# An antibody Fv against a Nitrososphaerota SCP2 domain

A phenylalanine, the second of an adjacent pair on one helix, is the landmark of this site on an SCP2 domain-containing protein from Nitrososphaerota. All structures and binding effects here are computed, not measured.

Target sequence: MVNKSLSALRELVALASEKPLIKMRTARMVKTFQFKPSDSPPYYLQIVNGVLKVGEGEATNPVATIIATDEDLAGIIKGNVDPVQLFFAGRVKVQGSLFDAQELATILRDAAR

Starting Fv: VH: QVQLQQPGTDLVKPGASVKLSCKASGYTFTGYQMHWVKQRPGQGLEWIGNIANGNEPLNQNEKFKNKATLTVDKSSSTAYMHLSSLTSEDSAVYYCAIIGPKDYYWGQGTTLTVSS VL: DIVMTQSQKFMSTSVGDRVSVTCKASQNVGNLLAWYQQKPGQSPKALIYSATKRISGVPDRFTGSGSGTDFTLTISDVQSEDLTEYFCEQLGNFPLTFGGGTKLEIK

A model of the two together, with the target as the first chain:
């Protein structure tokens, strides 16, 4: 069964690859973001110099790891919620950089436009 | 309204261990992360770590990796910090807190004195 | 670790003055910064969150500004109860870290 959040991420990455503004915003990034759904297999997003790639499983050296239900991850990925606010409210768990997690959420929201 | 209750003082001998408590009231404890902070006289504040659902710390300051162990008892809405192998450097005020982004609640702190 | 620097440990001021306390982060924390007040023998009290937003119940004379690495807490019309210690905290990366503090004193 395919995760709702993983499917949403793959769709957004496909949209983002066609958007020059997203390519420009990510042009200097070398960052990997780990997602660990509590109820689904893990996956990650890798951003390297404007190129966004989705991988299944566990990444090496992620700048942030976001641990939540699949439903909450889908909301974060679609840009509907700020992961930093959910973290402090105890709704999601974040390890590593909260700033980078928040920055990712804004990039993904803008990619969906 | 959220309140975090901590014992005011504790006096312990070097080499011993202590378990500091932080009782939360006014909400479900499982909905928040509890943070622990150390403050020595004339020194700054040092963040120790945070813990949420379950008994695994989410993030911990490496400086305190072998000193402090964080736990939560959901049934009593109480967070705990176990400090081991106490020395005079562990004499401080220890706070439990809910930190950010919009809700900030601090306990009154426990003054721990490690007698030399 | 992100180092938070408050370059002035003490600042002299008078009641009615305007004073600014600064805080510098060693790396970009966006707006993930809080300002605290701490009176002797008391726990910290949050004044400002998200760099610029006032906590409910905090007087209007306290304002926060800045983003990224450079942050300022400004106290207009200083009152006698404001003559105490202030420090910043970054919430952008773990471990969470605090500035060393700035004590406001009578000029």
């Amino acid at each position: 069964m395919v995760n709702k959040s993983l499917s949403a991420l793959r769709e957004l990455v496909a949209l983002a690859s066609e958007k020059p503004l997203i390519k420009m915003r990510t042009a200097r990034m070398v960052k990997t973001f780990q997602f660990k759904p509590s109820d689904s297999p893990p996956y990650y997003l890798q951003i390297v110099n404007g190129v966004l790639k989705v991988g299944e499983g566990e990444a090496t050296n992620p700048v942030a790891t976001i641990i939540a239900t699949d439903e909450d991850l889908a909301g974060i990925i679609k840009g509907n919620v700020d992961p930093v606010q959910l973290f402090f409210a105890g709704r999601v768990k974040v390890q590593g950089s909260l700033f980078d997690a928040q920055e990712l959420a804004t990039i993904l929201r803008d990619a969906a436009r | 309204q959220v309140q975090l209750q901590q014992p005011g003082t504790d006096l312990v001998k070097p080499g011993a261990s202590v378990k500091l408590s932080c009782k939360a009231s006014g909400y479900t404890f499982t909905g928040y992360q509890m943070h622990w902070v150390k403050q020595r006289p004339g020194q700054g504040l040092e963040w120790i770590g945070n813990i949420a659902n379950g008994n695994e710390p989410l993030n911990q300051n490496e400086k305190f990796k072998n000193k402090a162990t964080l736990t939560v008892d959901k049934s009593s809405s109480t967070a705990y910090m176990h400090l081991s192998s106490l020395t005079s450097e562990d004499s401080a005020v220890y706070y439990c807190a809910i930190i950010g982004p919009k809700d900030y609640y601090w306990g009154q702190g426990t003054t721990l004195t490690v007698s030399s | 670790d992100i180092v938070m620097t408050q370059s002035q440990k003490f600042m002299s001021t008078s009641v009615g003055d305007r004073v600014s306390v600064t805080c510098k982060a060693s790396q970009n924390v966006g707006n993930l910064l809080a300002w605290y007040q701490q009176k002797p023998g008391q726990s910290p009290k949050a004044l400002i969150y998200s760099a610029t937003k006032r906590i409910s119940g905090v007087p209007d004379r306290f304002t926060g500004s800045g983003s990224g690495t450079d942050f300022t807490l400004t106290i207009s019309d200083v009152q006698s109860e404001d003559l105490t210690e202030y420090f910043c905290e970054q919430l952008g990366n773990f471990p969470l870290t605090f500035g060393g503090g700035t004590k406001l004193e009578i000029k």

Heavy chain (HC) and light chain (LC) residues are numbered sequentially along each chain, not by an antibody scheme. Residues without a chain label belong to the target.

The landmark, F88, lies against HC P101 and LC L91, while HC Q33 hydrogen-bonds to the backbone of neighboring F87. CDR-H2 meets a strand at K93 and V94. The light chain covers L98 and F99 on the following helix.

## Design 1

The HC G31R + HC N59F + LC G30T + LC G92A mutant should bind far less avidly than the starting Fv. The model cannot place it reliably. Originally, HC N59 hydrogen-bonds to the V94 backbone, which a phenylalanine side chain cannot do, and LC G92 pairs with the backbone of L98 and F99. Either change could be costly, but their effects cannot be separated.

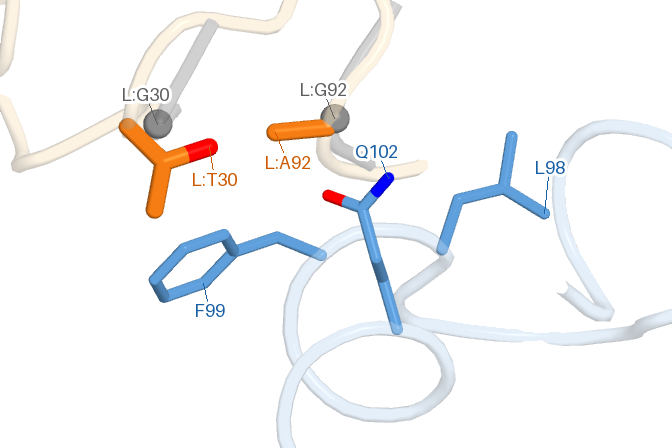
LC G92A and LC G30T overlaid on the earlier pose near L98, F99 and Q102, with old side chains gray, new ones orange and target residues blue. Each close-up shows one of several predicted models, with close polar atoms joined by dashes; only those that persist from model to model count as bonds in the text.

## Design 2

The HC N53S + HC L58G + LC L91V + LC F94Y variant is predicted to bind much worse, and no dependable pose emerges. HC L58 loses the side chain that meets K93, LC L91 is shortened beside F88, and LC F94 gains a hydroxyl near the nonpolar F87 and L98. Any of these could loosen the fit.

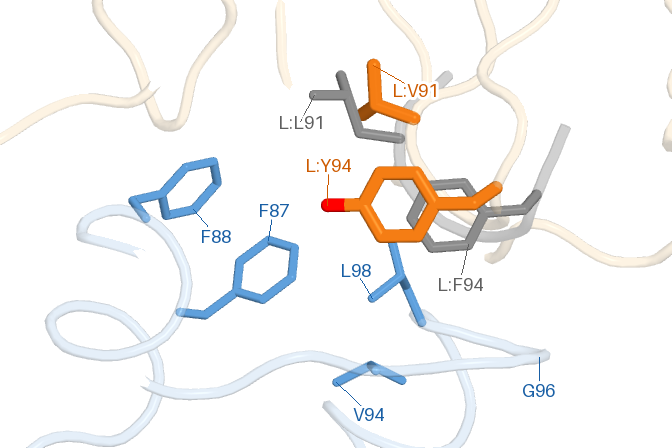
LC F94Y and LC L91V with F87, F88 and L98.

## Design 3

With HC L58G alone, predicted engagement of the target wanes sharply. The leucine rests against K93, whereas the glycine variant has no settled placement. Removing that side chain, or making CDR-H2 more flexible, may be enough to explain design 2 as well.

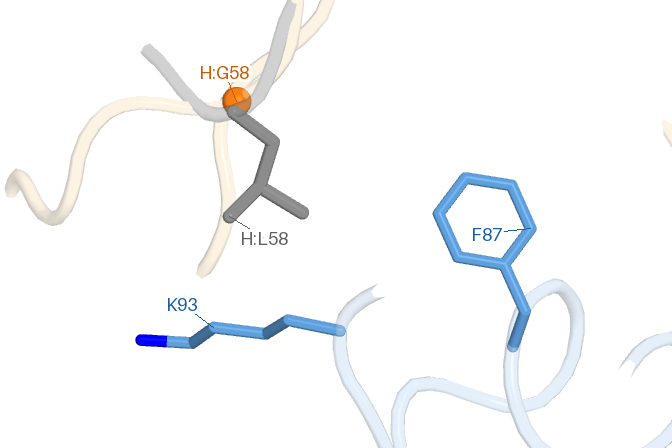
HC L58G overlaid on the earlier pose beside F87 and K93.

## Design 4

With HC Y32P + HC N59E + HC P101D + LC L91Y, the binder is predicted to underperform the starting Fv badly. Its position is uncertain. Two partners of F88 change together, HC P101 becoming charged and LC L91 much bulkier, which plausibly spoils the nonpolar seat for that ring.

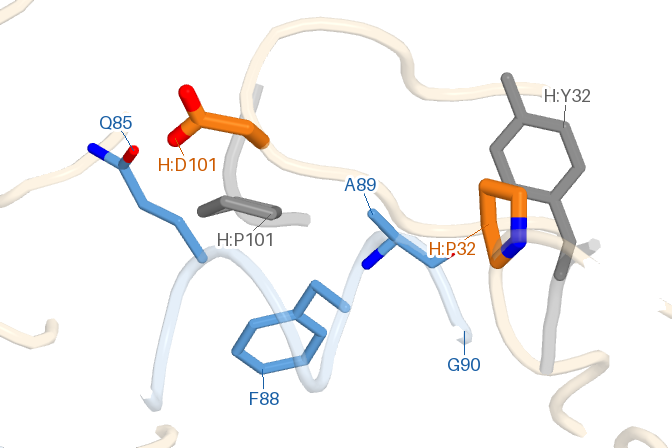
HC P101D and HC Y32P overlaid on the earlier pose around Q85, F88 and A89.

## Design 5

HC L58E + HC I99R + LC L32F + LC N93S likely makes a far poorer binder. The complex is too uncertain to read new contacts. HC I99 originally grazes F88, where arginine could be hard to bury, and LC L32 fits against V84, L98 and F99, where a ring might crowd. Neither idea is tested alone.

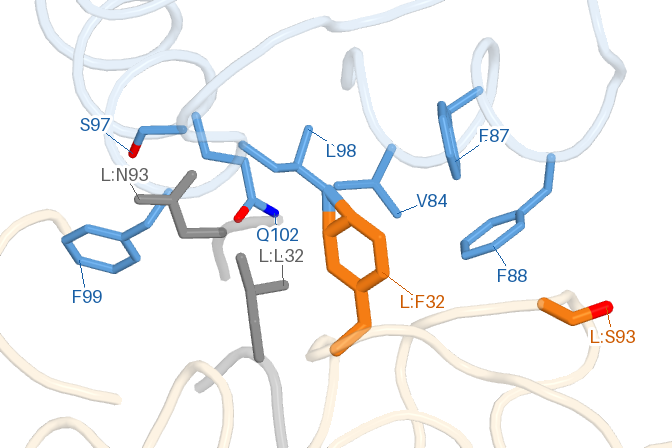
LC L32F and LC N93S near V84, S97, L98 and F99.

## Design 6

Given HC Q33L + LC N28I + LC G30W + LC G92F, the variant is expected to fall well short of the starting Fv. It finds no convincing orientation. Leucine cannot supply the side-chain hydrogen bond from HC Q33 to F87, and two large rings replace glycines near F99, possibly obstructing the approach.

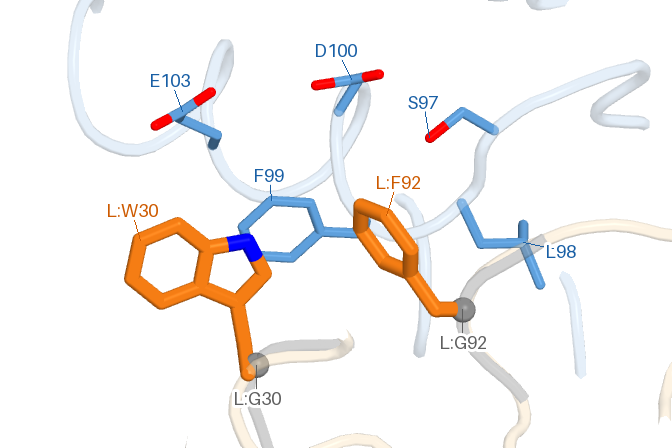
LC G92F and LC G30W overlaid on the earlier pose near L98 and F99.

## Design 7

The HC T30G + HC L58D + LC V29M + LC N93D mutant should bind more avidly than the starting Fv. Contacts change little: HC D58 still meets K93, LC D93 still meets S97, LC M29 only brushes F99, and HC G30 makes no lasting contact. LC L32 lets go of V84.

An aspartate beside a lysine suggests favorable electrostatics, but no substitution can be credited individually. All four carry forward in the best design so far.

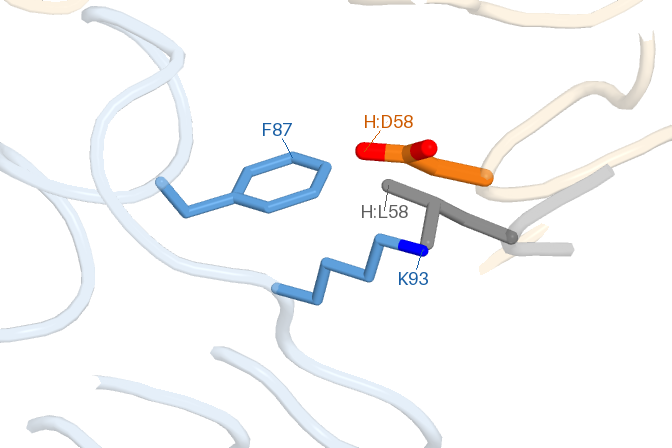
HC L58D beside F87 and K93.

## Design 8

The HC P101L variant is predicted to bind much worse than design 7. Proline touches both Q85 and F88, while leucine keeps only F88. The Fv shifts, and LC L32 loses L98. The compact proline ring probably shapes CDR-H3 in a way that another nonpolar residue does not reproduce.

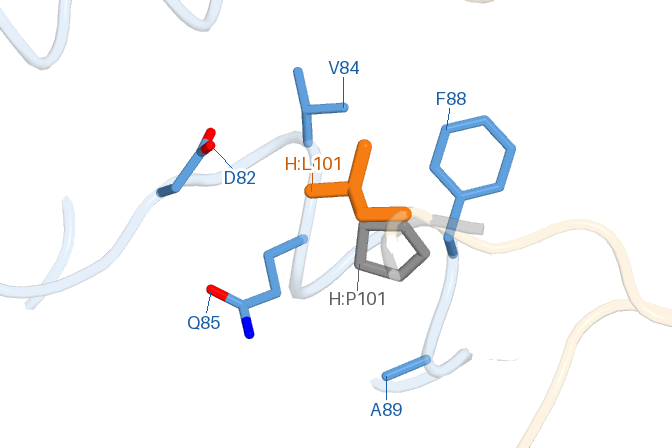
HC P101L near V84, Q85 and F88.

## Design 9

With HC H35F, predicted engagement intensifies relative to design 7. Both rings lie against F88, but phenylalanine lacks histidine's polar nitrogens and probably suits this aromatic neighbor better. Elsewhere, LC L32 regains V84 and releases F99. The substitution is kept, making this the best design so far.

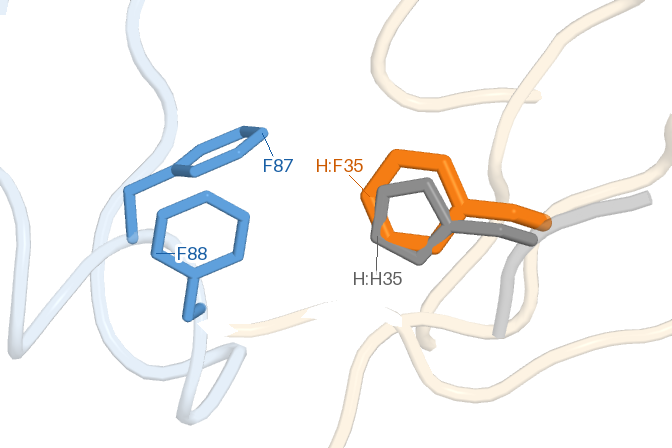
HC H35F with F87 and F88.

## Design 10

With HC Q33A + HC D58R + HC G100Y + LC N31Q, the binder is predicted to underperform design 9 by a wide margin. No trustworthy complex results. Alanine removes the HC Q33 side chain that bonds to F87, arginine brings a like charge toward K93, and tyrosine adds bulk near F88. Each is a plausible liability.

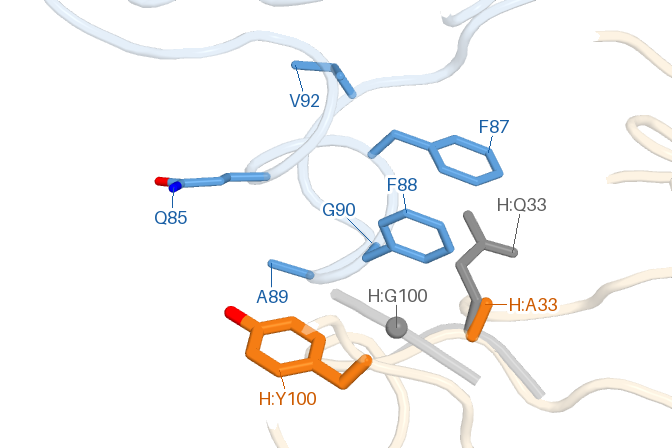
HC Q33A and HC G100Y overlaid on the earlier pose around F87, F88 and G90.

## Design 11

LC G92D likely gives a far poorer binder than design 9. The backbone hydrogen bonds to L98 and F99 survive, but the damage spreads: HC Q33 loses its bond to F87, LC N28 loses F99, and LC L32 loses V84. Accommodating a side chain here, especially a charged one, seems to disturb how the whole Fv sits.

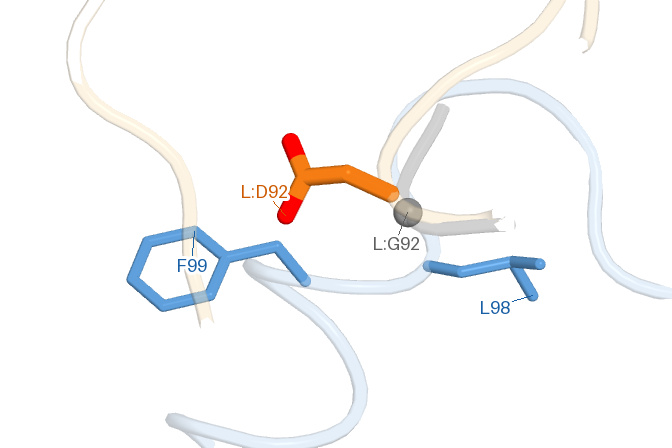
LC G92D beside L98 and F99.

## Design 12

Given HC G30F + HC N59T + HC G100R + LC L32F, the variant is expected to fall far short of design 9. Its binding mode is unresolved. Threonine may not reach the V94 backbone as HC N59 does, and the other substitutions add bulk near A89, F88 and L98. LC L32F recurs from design 5, again without being isolated.

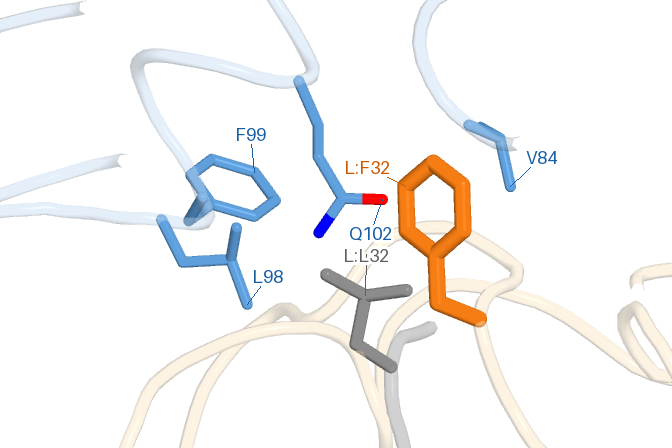
LC L32F near V84, L98 and F99.

## Design 13

The HC G31S + HC Y32F + HC D58L + LC D93S mutant should bind far less avidly than design 9. LC S93 trades contact with S97 for a hydrogen bond to the G96 backbone, while LC F94 gains its own backbone bond to G96 and touches V94. However, HC L58 lies against G90 instead of K93, and HC F32 no longer skims A89 and G90. The heavy chain losses may outweigh the new bonds.

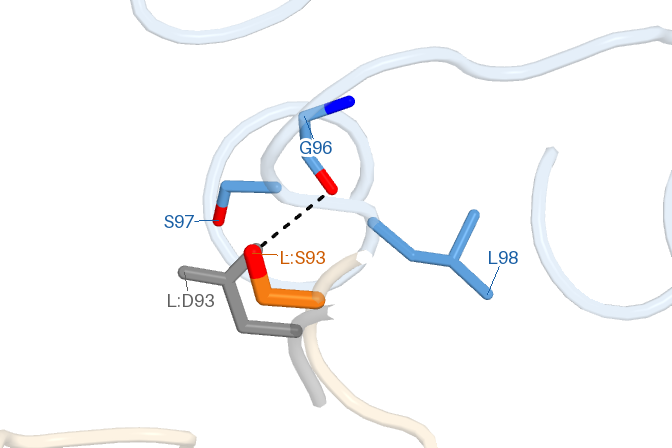
LC D93S with G96, S97 and L98.

## Design 14

The HC Y32F + HC D58L + LC L91V + LC G92M variant is predicted to bind much worse than design 9. The model offers no firm arrangement. The variant gives up the acid beside K93, trims a partner of F88 and adds a side chain at LC 92. That last change echoes design 11, though the blame cannot be assigned.

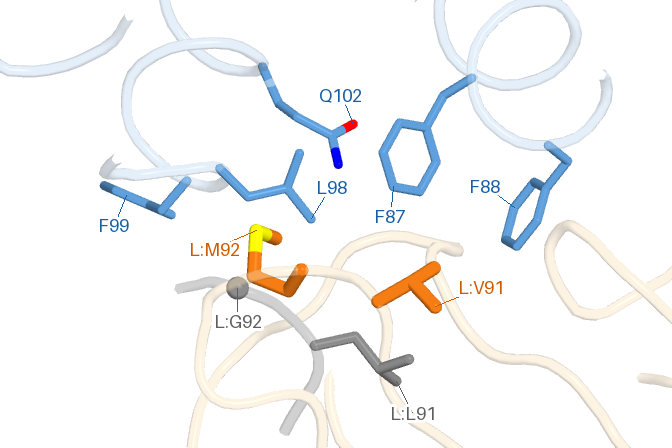
LC G92M and LC L91V near F88, L98 and F99.

## Design 15

With LC D93S alone, predicted engagement strengthens over design 9. Serine keeps the aspartate's contact with S97 and adds a hydrogen bond to the G96 backbone. LC F94 also pairs with that backbone, and LC L32 recovers F99.

A small hydroxyl side chain apparently lets CDR-L3 settle against the target's loop. The setback in design 13 therefore probably comes from its heavy chain substitutions. LC S93 is retained in the best design so far.

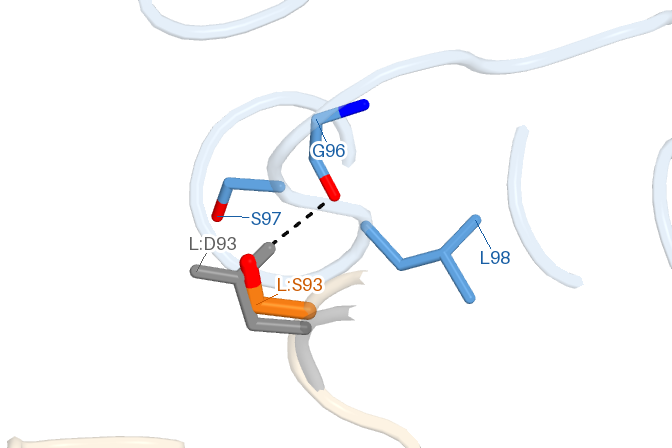
LC D93S against G96, S97 and L98.

## Design 16

With LC F94W, the binder is predicted to underperform design 15 severely. Tryptophan keeps F87 and L98, reaches Q95 and G96, and hydrogen-bonds to the V94 backbone. Yet the bonds to G96 from both LC 93 and LC 94 disappear. The larger ring seems to gain surface at the expense of the loop's close fit.

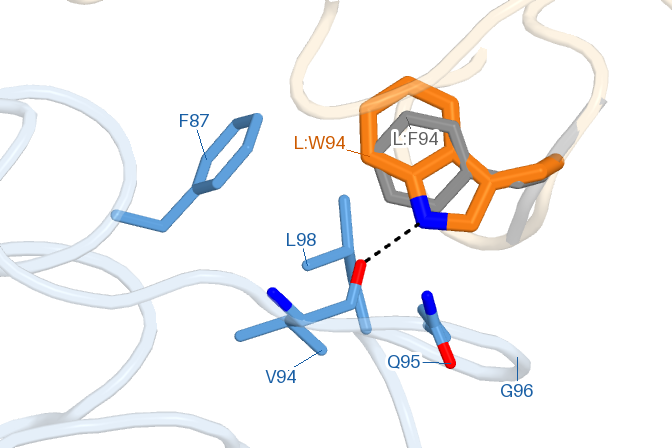
LC F94W among F87, V94, Q95, G96 and L98.

## Design 17

HC D58W + LC G30Y + LC N31S + LC S93Y likely yields a far poorer binder than design 15. Both tyrosines reach F99, but the hydrogen bonds to G96 vanish, HC W58 fails to hold K93, and LC L32 loses L98. Extra aromatic contact with F99 does not appear to compensate.

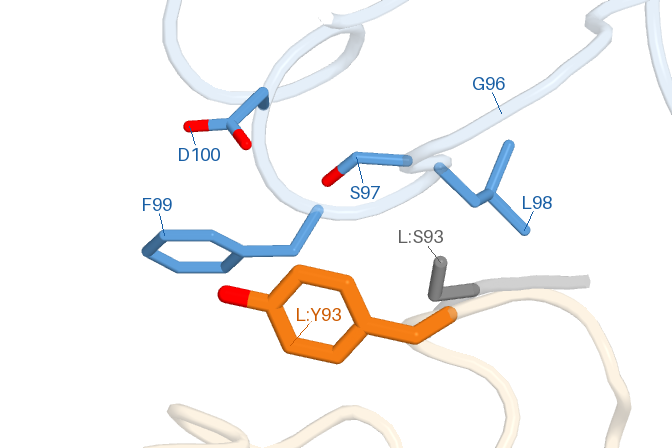
LC S93Y near G96, S97 and F99.

## What the target wants

Design 15 is the best overall, with a confidently modelled interface and far better predicted binding than the starting Fv. It carries HC T30G + HC H35F + HC L58D + LC V29M + LC N93S.

Final Fv: VH: QVQLQQPGTDLVKPGASVKLSCKASGYTFGGYQMFWVKQRPGQGLEWIGNIANGNEPDNQNEKFKNKATLTVDKSSSTAYMHLSSLTSEDSAVYYCAIIGPKDYYWGQGTTLTVSS VL: DIVMTQSQKFMSTSVGDRVSVTCKASQNMGNLLAWYQQKPGQSPKALIYSATKRISGVPDRFTGSGSGTDFTLTISDVQSEDLTEYFCEQLGSFPLTFGGGTKLEIK

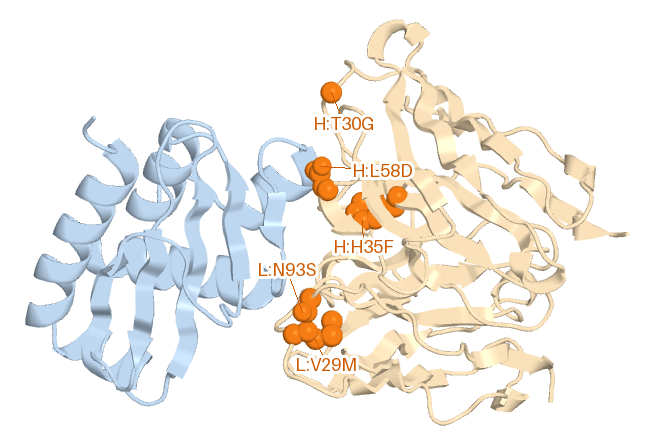
The final complex, with the target pale blue, the binder pale orange and side chains that differ from the start as orange spheres.

The predictions favor a snug nonpolar surround for F87 and F88, built from HC F35, HC P101, LC L91 and LC F94. LC L32 covers L98 and F99, with LC N28 also touching F99. At HC 58 they favor a side chain that stays against K93, with aspartate the choice in the best design, although its benefit is never isolated.

They also favor hydrogen bonds to the target's backbone: the amides of HC Q33 and HC N59 to F87 and V94, the main chain of LC G92 to L98 and F99, and the small polar LC S93 and the main chain of LC F94 to G96.

The clearest substitutions to avoid are those predicted to cost heavily on their own: HC L58G, HC P101L, LC G92D and LC F94W. Every design that replaces LC G92 fares poorly, and added bulk that displaces CDR-L3 from G96 is disfavored even when it creates new contacts.